Q: Which surface of the target, a bacterial group 1 truncated hemoglobin, does this minibinder cover? The target chain reads: MATAEQTLYDRVGGEAGIERFVDAFYGRVLGDPELAPFFEGTSMDRLRNMQQEFFGAALDGPIRYGGRSLTEVHAGRGIEVRHFARFVEHLLETLQGEGLDEDDVYEIIARVNTYVDQITGQGSIGA
The 75-residue starting binder, which serves as the first baseline, reads: SRRKEIIREMMESSREAVQEAIRRASKKDKPIQEELRAVLAEMSEVEEKYDRGEISDREALKEFLMLSFIVQFLQ

Backbone model:
């Protein structure tokens, strides 16, 4: 059987793998006193589901992300550049803690970046 | 290396996305256009530092993802 190659989705362990690192990532973010206030009042189950869908879509999983832009969700909450920096650092540290090959960690970050750019550059193509 | 190619492709993709966002904002949302141009300038500075070996692969990835989130936030 010819396999082109495992997708990033498969290499992170698919749905179960994404669930694991989203839980770990979420734990880091909510444990950060600089970031936790931005999530106050948010349903924890809804937030977890949104992030699982986002990462699944970014890694070409079977689920499409139908969520709104970060701007629409967090508008008016006083987010600054340093908060984005901390958010990204937690993501990178979480992935590095998942036992993934270091090159795969970097490829995941690049793929997430490209997905964010696609959402931004095309305004959520209706396709 | 594979890692360097991944990072360079990411950087090129991000610059192109911001340039497109600038074109869309050009005559309608001037304050947003100015913010996007500032992000593009920062991306160029990060890329120059990376090319000179002044920042690591890890830092370059982190900076670009942060900047891409900021661009999405501005939209």
């Amino acid at each position: 059987m010819a396999t082109a190659e495992q997708t990033l989705y498969d290499r992170v362990g698919g749905e179960a793998g994404i669930e694991r690192f989203v839980d770990a990532f979420y734990g880091r973010v909510l444990g950060d006193p600089e970031l936790a206030p931005f999530f106050e009042g948010t349903s924890m189950d809804r937030l977890r589901n949104m992030q699982q869908e986002f990462f699944g879509a970014a890694l070409d999983g079977p689920i499409r992300y139908g969520g709104r832009s970060l701007t629409e969700v967090h508008a008016g909450r006083g987010i600054e550049v340093r908060h984005f920096a901390r958010f990204v650092e937690h993501l990178l540290e979480t992935l590095q803690g998942e036992g993934l090959d270091e090159d795969d960690v970097y490829e995941i970050i690049a793929r997430v970046n490209t997905y964010v750019d696609q959402i931004t550059g095309q305004g959520s193509i209706g396709a | 290396s594979r890692r360097k190619e991944i990072i360079r492709e990411m950087m090129e993709s991000s610059r192109e996305a911001v340039q497109e966002a600038i074109r869309r904002a050009s005559k309608k949302d001037k304050p947003i256009q100015e913010e996007l141009r500032a992000v593009l300038a920062e991306m160029s500075e990060v890329e120059e530092k990376y090319d000179r070996g002044e920042i690591s692969d890890r830092e370059a990835l982190k900076e670009f993802l942060m900047l891409s989130f900021i661009v999405q936030f501005l939209q």

A: It covers a mostly helical face. The target's Val81, Phe84, Val88, Ile109, Val112 and Val116 make much of it greasy, while Glu89, Asp103, Glu107 and Asp117 add negative charge around that core. The binder meets it with its first and third helices. In the starting model, binder Leu65, Met66, Phe69, Ile70 and Phe73 lie against the nonpolar part, and binder Arg2, Arg3, Arg58 and Lys62 pair with acidic target residues. All of this, structures and binding outcomes alike, is computed; nothing here has been measured.

Q: Take Met66Ala, on the binder's third helix. If this variant were built, would it beat the baseline?

A: Probably not; the two are predicted to be about even, so the baseline stays. Met66 touches the target's Val81, Phe84 and Ala85. Ala66 keeps Phe84 and Ala85 but loses Val81. The shorter side chain apparently costs little, perhaps because its neighbors still cover the nonpolar surface.

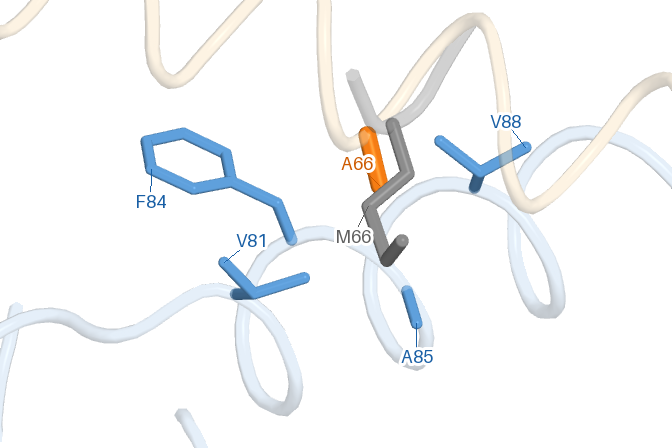
Close-up of Met66Ala, with the old side chain in gray, the new one in orange and the target's Val81, Phe84, Ala85 and Val88 in blue. Only one of the repeated predictions is pictured each time, with dashes for its possible hydrogen bonds; only those that persist from model to model count as bonds in the text.

Q: What binding outcome is expected when Arg3Met, Arg58Leu and Phe73Met are made together?

A: Binding is likely to be severely impaired relative to the baseline, which is kept. In the baseline, Arg3 forms a salt bridge with the target's Asp103, Arg58 forms one with Glu89, and Phe73 rests on Ile79 and Phe84. The variant has no reliably modelled placement on the target, so its new contacts can't be read. Losing two positive charges opposite acidic residues may be part of the problem, but the three mutations can't be separated.

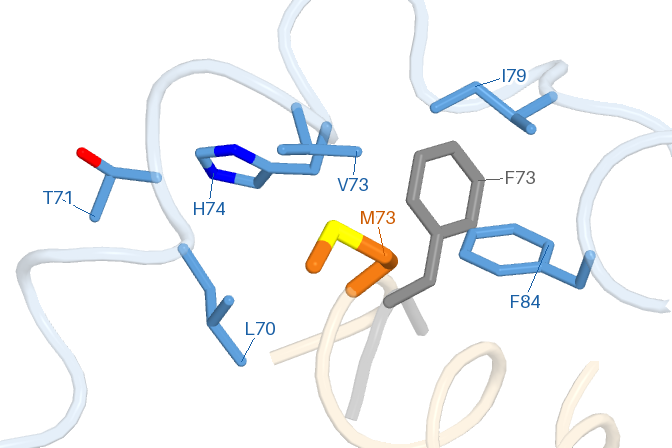
Close-up of Phe73Met beside the target's Leu70, Thr71, Val73, His74, Ile79 and Phe84.

Q: Leu74Phe falls near the end of the third helix. How would you summarise its consequence for binding?

A: Sharply reduced binding, according to the prediction, so the baseline is unchanged. Leu74 has no steady contact with the target to begin with, and the Phe74 variant again lacks a trustworthy pose. The contacts don't explain why a larger ring here should cost so much.

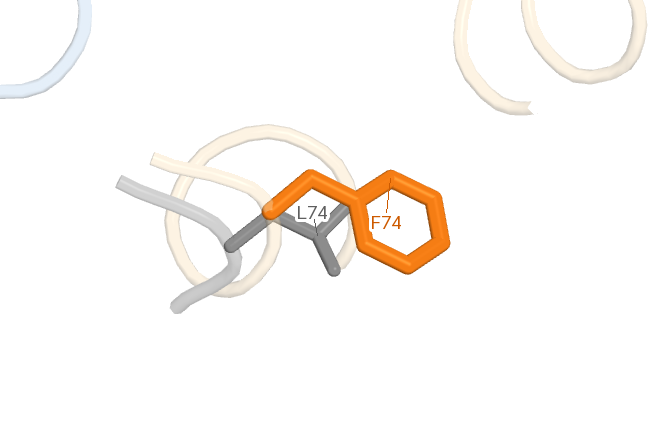
Close-up of Leu74Phe, with no target residue close enough to be drawn.

Q: What's the likely effect of Met66Ile combined with Leu74Tyr?

A: Likely a loss in binding, and the baseline stays. Ile66 keeps the target's Phe84 and Ala85 and swaps Val81 for Val88, while Tyr74 makes no steady contact, just like Leu74. Elsewhere, binder Ser14 and Ser68 lose their hydrogen bonds to the target's Asp117. Neither mutation can be blamed alone, and the contacts leave the cause open.

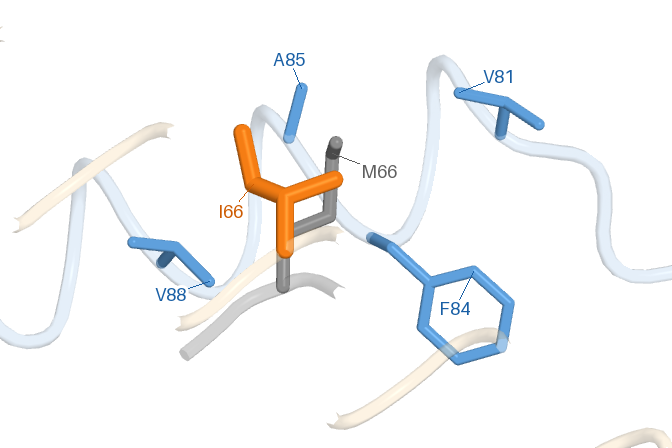
Close-up of Met66Ile beside the target's Val81, Phe84, Ala85 and Val88.

Q: And after Met66Leu alone, how well does the binder bind?

A: Probably less well than before, so the baseline is retained. Leu66 keeps Phe84 and Ala85 but loses Val81. That can't be the whole story, because Ala66 loses Val81 too and is predicted to come out even. Leu66 also coincides with lost contacts elsewhere, including binder Phe69 with the target's Phe87, which may contribute.

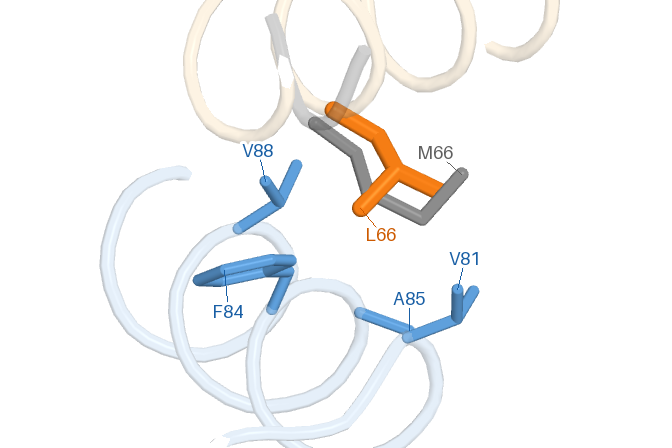
Close-up of Met66Leu beside the target's Val81, Phe84, Ala85 and Val88.

Q: Consider Gln72Ala, also on the third helix. Does it raise, lower or preserve binding?

A: It is predicted to raise it, and this variant becomes the new baseline. Gln72 touches the target's Ser69, and its backbone hydrogen-bonds to Thr71. Ala72 gives those up for light contact with Val116 and Thr120. A small nonpolar side chain may simply suit the spot beside Val116 better than a polar one.

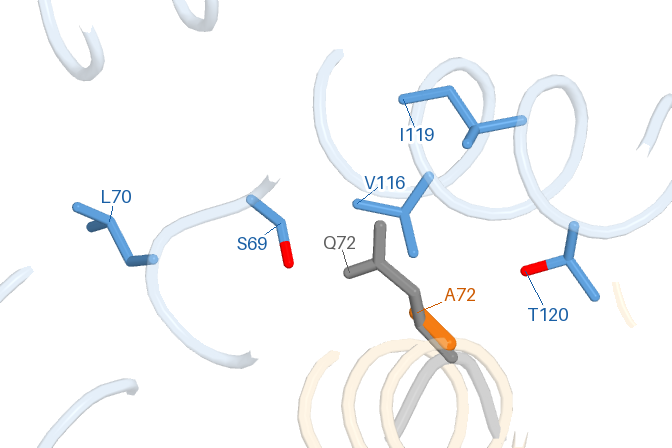
Close-up of Gln72Ala beside the target's Ser69, Leu70, Val116, Ile119 and Thr120.

Q: On that baseline, would a variant with Phe64Tyr, Phe69Trp and Phe73Ser do better?

A: Probably not; it is expected to fall far short, and the baseline holds. Tyr64 grazes the target's Asn113 just as Phe64 does, and Trp69 keeps Phe84, Phe87, Val88 and Val116. The clearest change is at 73, where Phe touches Thr71, Ala75, Ile79 and Phe84 but Ser only grazes Thr71. A small polar side chain probably leaves that nonpolar patch poorly covered, though the trio is not separated.

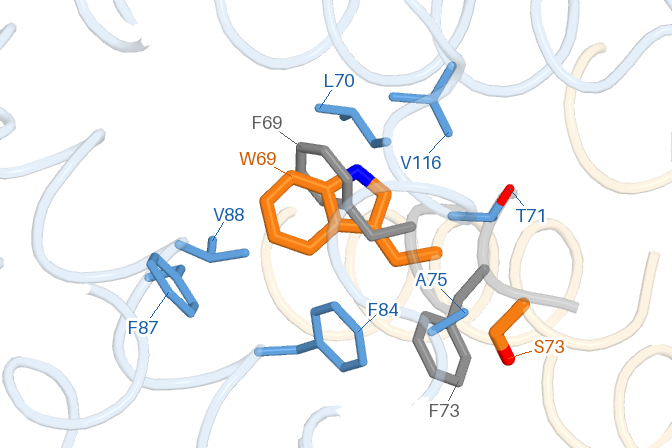
Close-up of Phe69Trp and Phe73Ser beside the target's Leu70, Thr71, Ala75, Phe84, Phe87, Val88 and Val116.

Q: What is expected of Ser13Tyr, on the first helix, paired with Leu61Ala on the third?

A: Binding is likely improved relative to the baseline, and the pair is carried forward. Ser13 only grazes the target's Thr114 and Asp117, whereas Tyr13 lies firmly against both. Ala61 keeps Tyr106 but loses Ile109, which binder Met10 now touches. The larger aromatic side chain at 13 may help by covering more surface, but the two mutations arrive together and the gain can't be assigned.

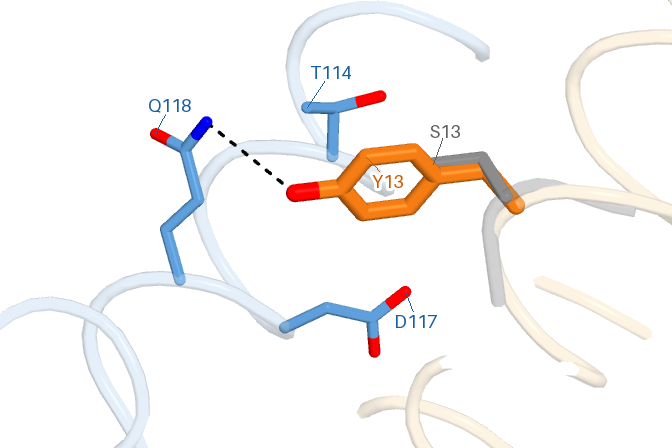
Close-up of Ser13Tyr beside the target's Thr114, Asp117 and Gln118.

Q: How would you summarise the consequence of Met66Ala, Ile70Met and Phe73Tyr made together?

A: Enhanced binding, by prediction, so this variant is the new baseline. Ala66 again keeps Phe84 and Ala85 without Val81. Met70 holds the same target residues as Ile70, Val81 and Phe84, and Tyr73 stays on Ile79 and Phe84 while leaving His74. Binder Leu67 now reaches Val81. Tyr73 keeps an aromatic ring on the patch, which may matter, but nothing shows which mutation brings the gain.

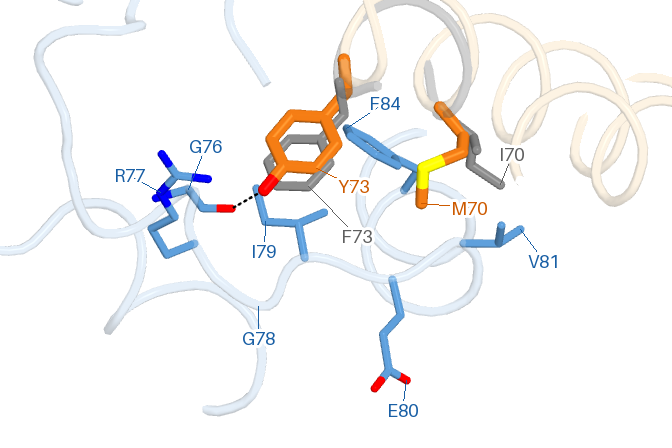
Close-up of Phe73Tyr and Ile70Met beside the target's Gly76, Arg77, Gly78, Ile79, Glu80, Val81 and Phe84.

Q: What's the likely effect of Ala61Pro?

A: Likely a large loss in binding; the baseline stays. Pro61 still touches the target's Tyr106, so its own contact isn't the issue. Binder Ile6 and Ile7, however, both lose Tyr106. Proline fits poorly within a helix, so a disturbed third helix is a plausible cause.

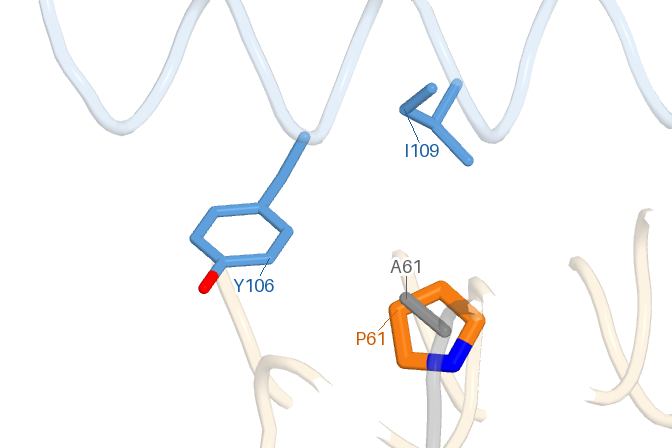
Close-up of Ala61Pro beside the target's Tyr106 and Ile109.

Q: After Arg3Gln, Ile6Met and Tyr13Leu, how well does the binder bind?

A: Probably less well than before, so the baseline is kept. Gln3 still touches the target's Tyr106, and Met6 still covers Tyr106 and Glu107. Leu13 is the visible change: it only grazes Thr114 and Asp117, and Tyr13's hydrogen bond to Asp117 is gone. Leucine's side chain can't form one, which may explain part of the loss.

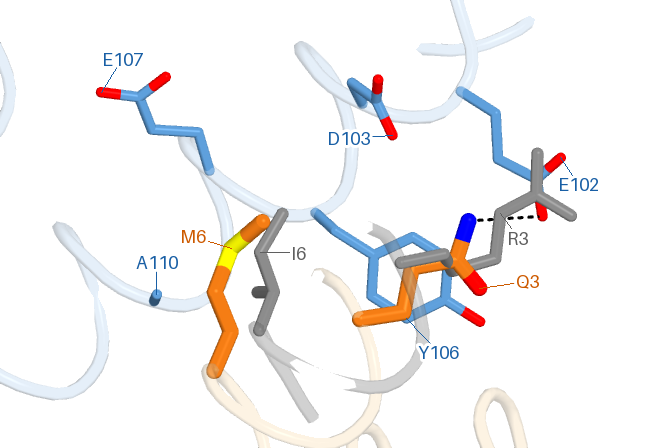
Close-up of Ile6Met and Arg3Gln beside the target's Glu102, Asp103, Tyr106, Glu107 and Ala110.

Q: Do Ile6Gln, Tyr13Gln and Arg58Gln together raise, lower or preserve binding?

A: They are predicted to lower it, and the baseline remains. Gln6 loses the target's Tyr106 and only grazes Glu107. Gln13 trades its contacts with Thr114 and Asp117 for a hydrogen bond to Thr114. Gln58 keeps its hydrogen bond to Gln96 but, being uncharged, can't form Arg58's salt bridge with Glu89. That lost charge pair may contribute, alongside the other two changes.

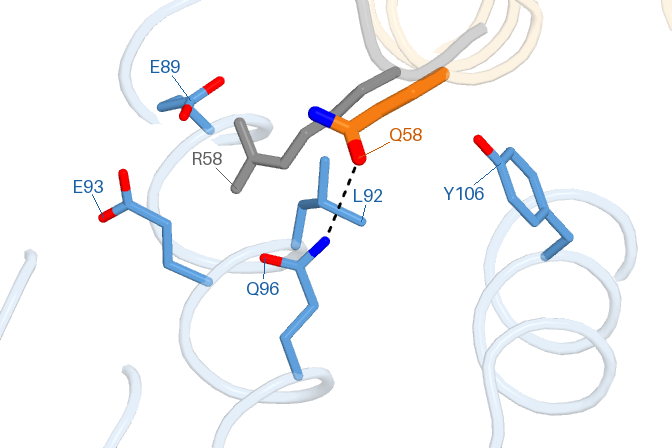
Close-up of Arg58Gln beside the target's Glu89, Leu92, Glu93, Gln96 and Tyr106.

Q: If Phe69Leu and Met70Leu were built together, would the variant beat the baseline?

A: Probably not; they'd be about even, and the baseline stays. Leu69 keeps the target's Phe84 and Val116 but loses Phe87, Val88 and Ile125, while Leu70 keeps Val81 and Phe84. Both new side chains remain nonpolar, which may be why the smaller contact at 69 is tolerated.

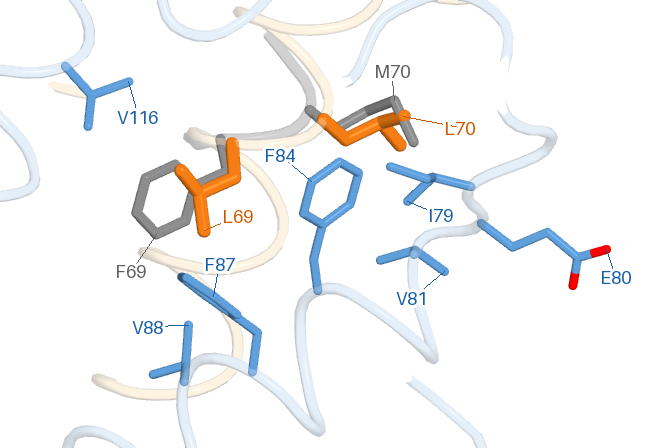
Close-up of Phe69Leu and Met70Leu beside the target's Ile79, Glu80, Val81, Phe84, Phe87, Val88 and Val116.

Q: What is the expected outcome of Arg3Tyr with Met70Leu?

A: Binding is likely comparable to the baseline, which is kept. Tyr3 stays on the target's Tyr106, adds Glu102, and hydrogen-bonds to Asp103 through its backbone. Leu70 holds Phe84 but this time loses Val81. Binder Arg2 and Asp57 each drop a contact too, so gains and losses may roughly cancel.

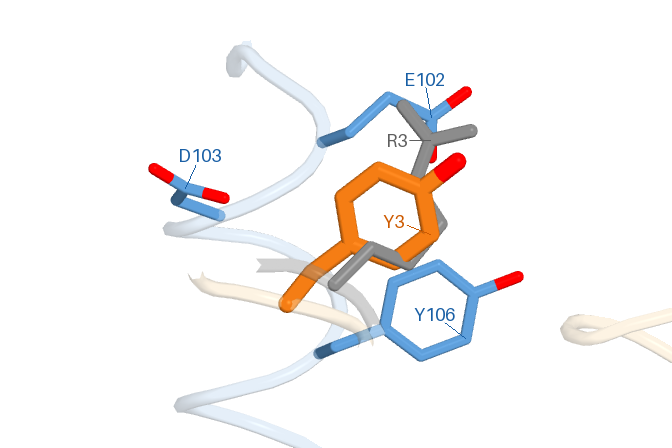
Close-up of Arg3Tyr beside the target's Glu102, Asp103 and Tyr106.

Q: Summarise the consequence of Arg58Val with Ser68Asn.

A: Greatly reduced binding, by prediction; the baseline is unchanged. Asn68 keeps a hydrogen bond to the target's Asn113 and adds contact there. Val58 still touches Leu92 and Tyr106 but loses both the salt bridge with Glu89 and the hydrogen bond to Gln96. A nonpolar side chain can make neither, so position 58 is the likelier source of the loss, though not a proven one.

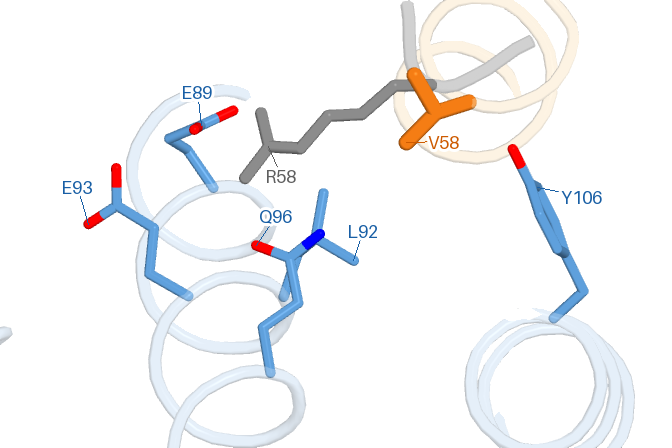
Close-up of Arg58Val beside the target's Glu89, Leu92, Glu93, Gln96 and Tyr106.

Q: What's the likely effect of Arg24His plus Phe69Asn?

A: Likely a loss in binding, so the baseline stays. Arg24 only grazes the target's Thr120, and His24 has no steady contact. Asn69 keeps Phe84 but loses Phe87, Val88, Val116 and Ile125. A polar side chain is a poor match for that greasy pocket, which probably accounts for some of the drop.

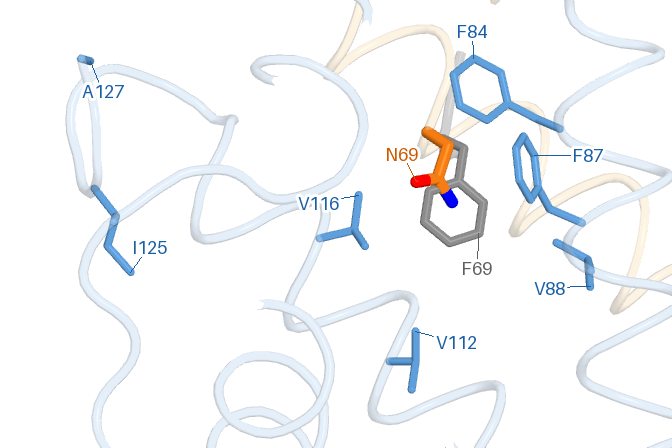
Close-up of Phe69Asn beside the target's Phe84, Phe87, Val88, Val112, Val116, Ile125 and Ala127.

Q: After Ala61Leu, Glu63Lys and Ala72Leu, how well does the binder bind?

A: Probably about as well as before, and the baseline is kept. Leu61 adds the target's Ile109 and Ala110 to Tyr106, and Leu72 lies against Val116 and Ile119. Lys63 has no steady contact. Meanwhile binder Ile6 and Ile7 lose Tyr106, so the added nonpolar contact may be offset elsewhere.

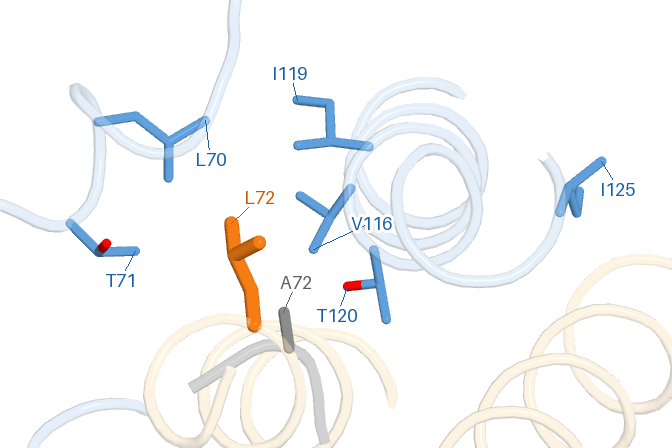
Close-up of Ala72Leu beside the target's Leu70, Thr71, Val116, Ile119, Thr120 and Ile125.

Q: Which design stands as the overall best?

A: The baseline carrying Ser13Tyr, Leu61Ala, Met66Ala, Ile70Met, Gln72Ala and Phe73Tyr, which is predicted to bind far better than the starting design. Its sequence reads: SRRKEIIREMMEYSREAVQEAIRRASKKDKPIQEELRAVLAEMSEVEEKYDRGEISDREAAKEFLALSFMVAYLQ

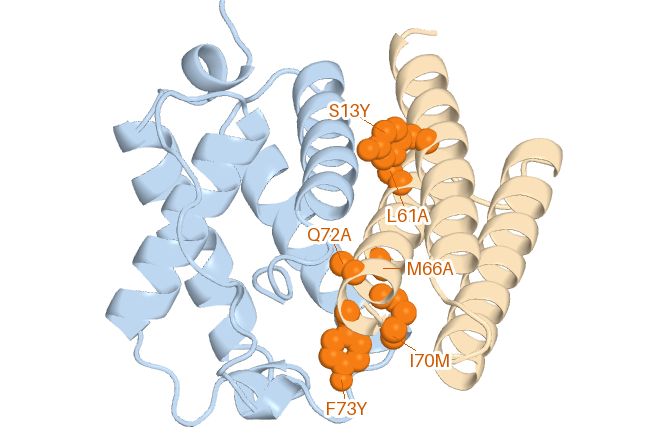
The whole final complex, with the target in pale blue, the binder in pale orange and the side chains that differ from the start as orange spheres.

Q: So what does this target want from a binder?

A: The predictions favor a greasy third helix with charge at its edge. Position 69 wants a nonpolar side chain against the target's Phe84 and Val116: Phe and Leu both serve, while the variant with Asn falls short. Position 73 seems to want an aromatic ring on Ile79 and Phe84, since Tyr appears in a winning set and Ser and Met only in losing ones. Position 70 accepts Ile, Met or Leu. At 66, Ala is safer than Leu, and probably than Ile.

Position 72 favors small, nonpolar Ala over Gln, with Leu apparently tolerated. Arg58 is worth keeping for Glu89 and Gln96, as every variant replacing it is predicted to lose, though always alongside other changes. On the first helix, Tyr13 looks useful against Thr114 and Asp117, while position 3 seems more forgiving. The things to avoid are proline at 61, Phe at 74, and polar side chains facing the nonpolar core.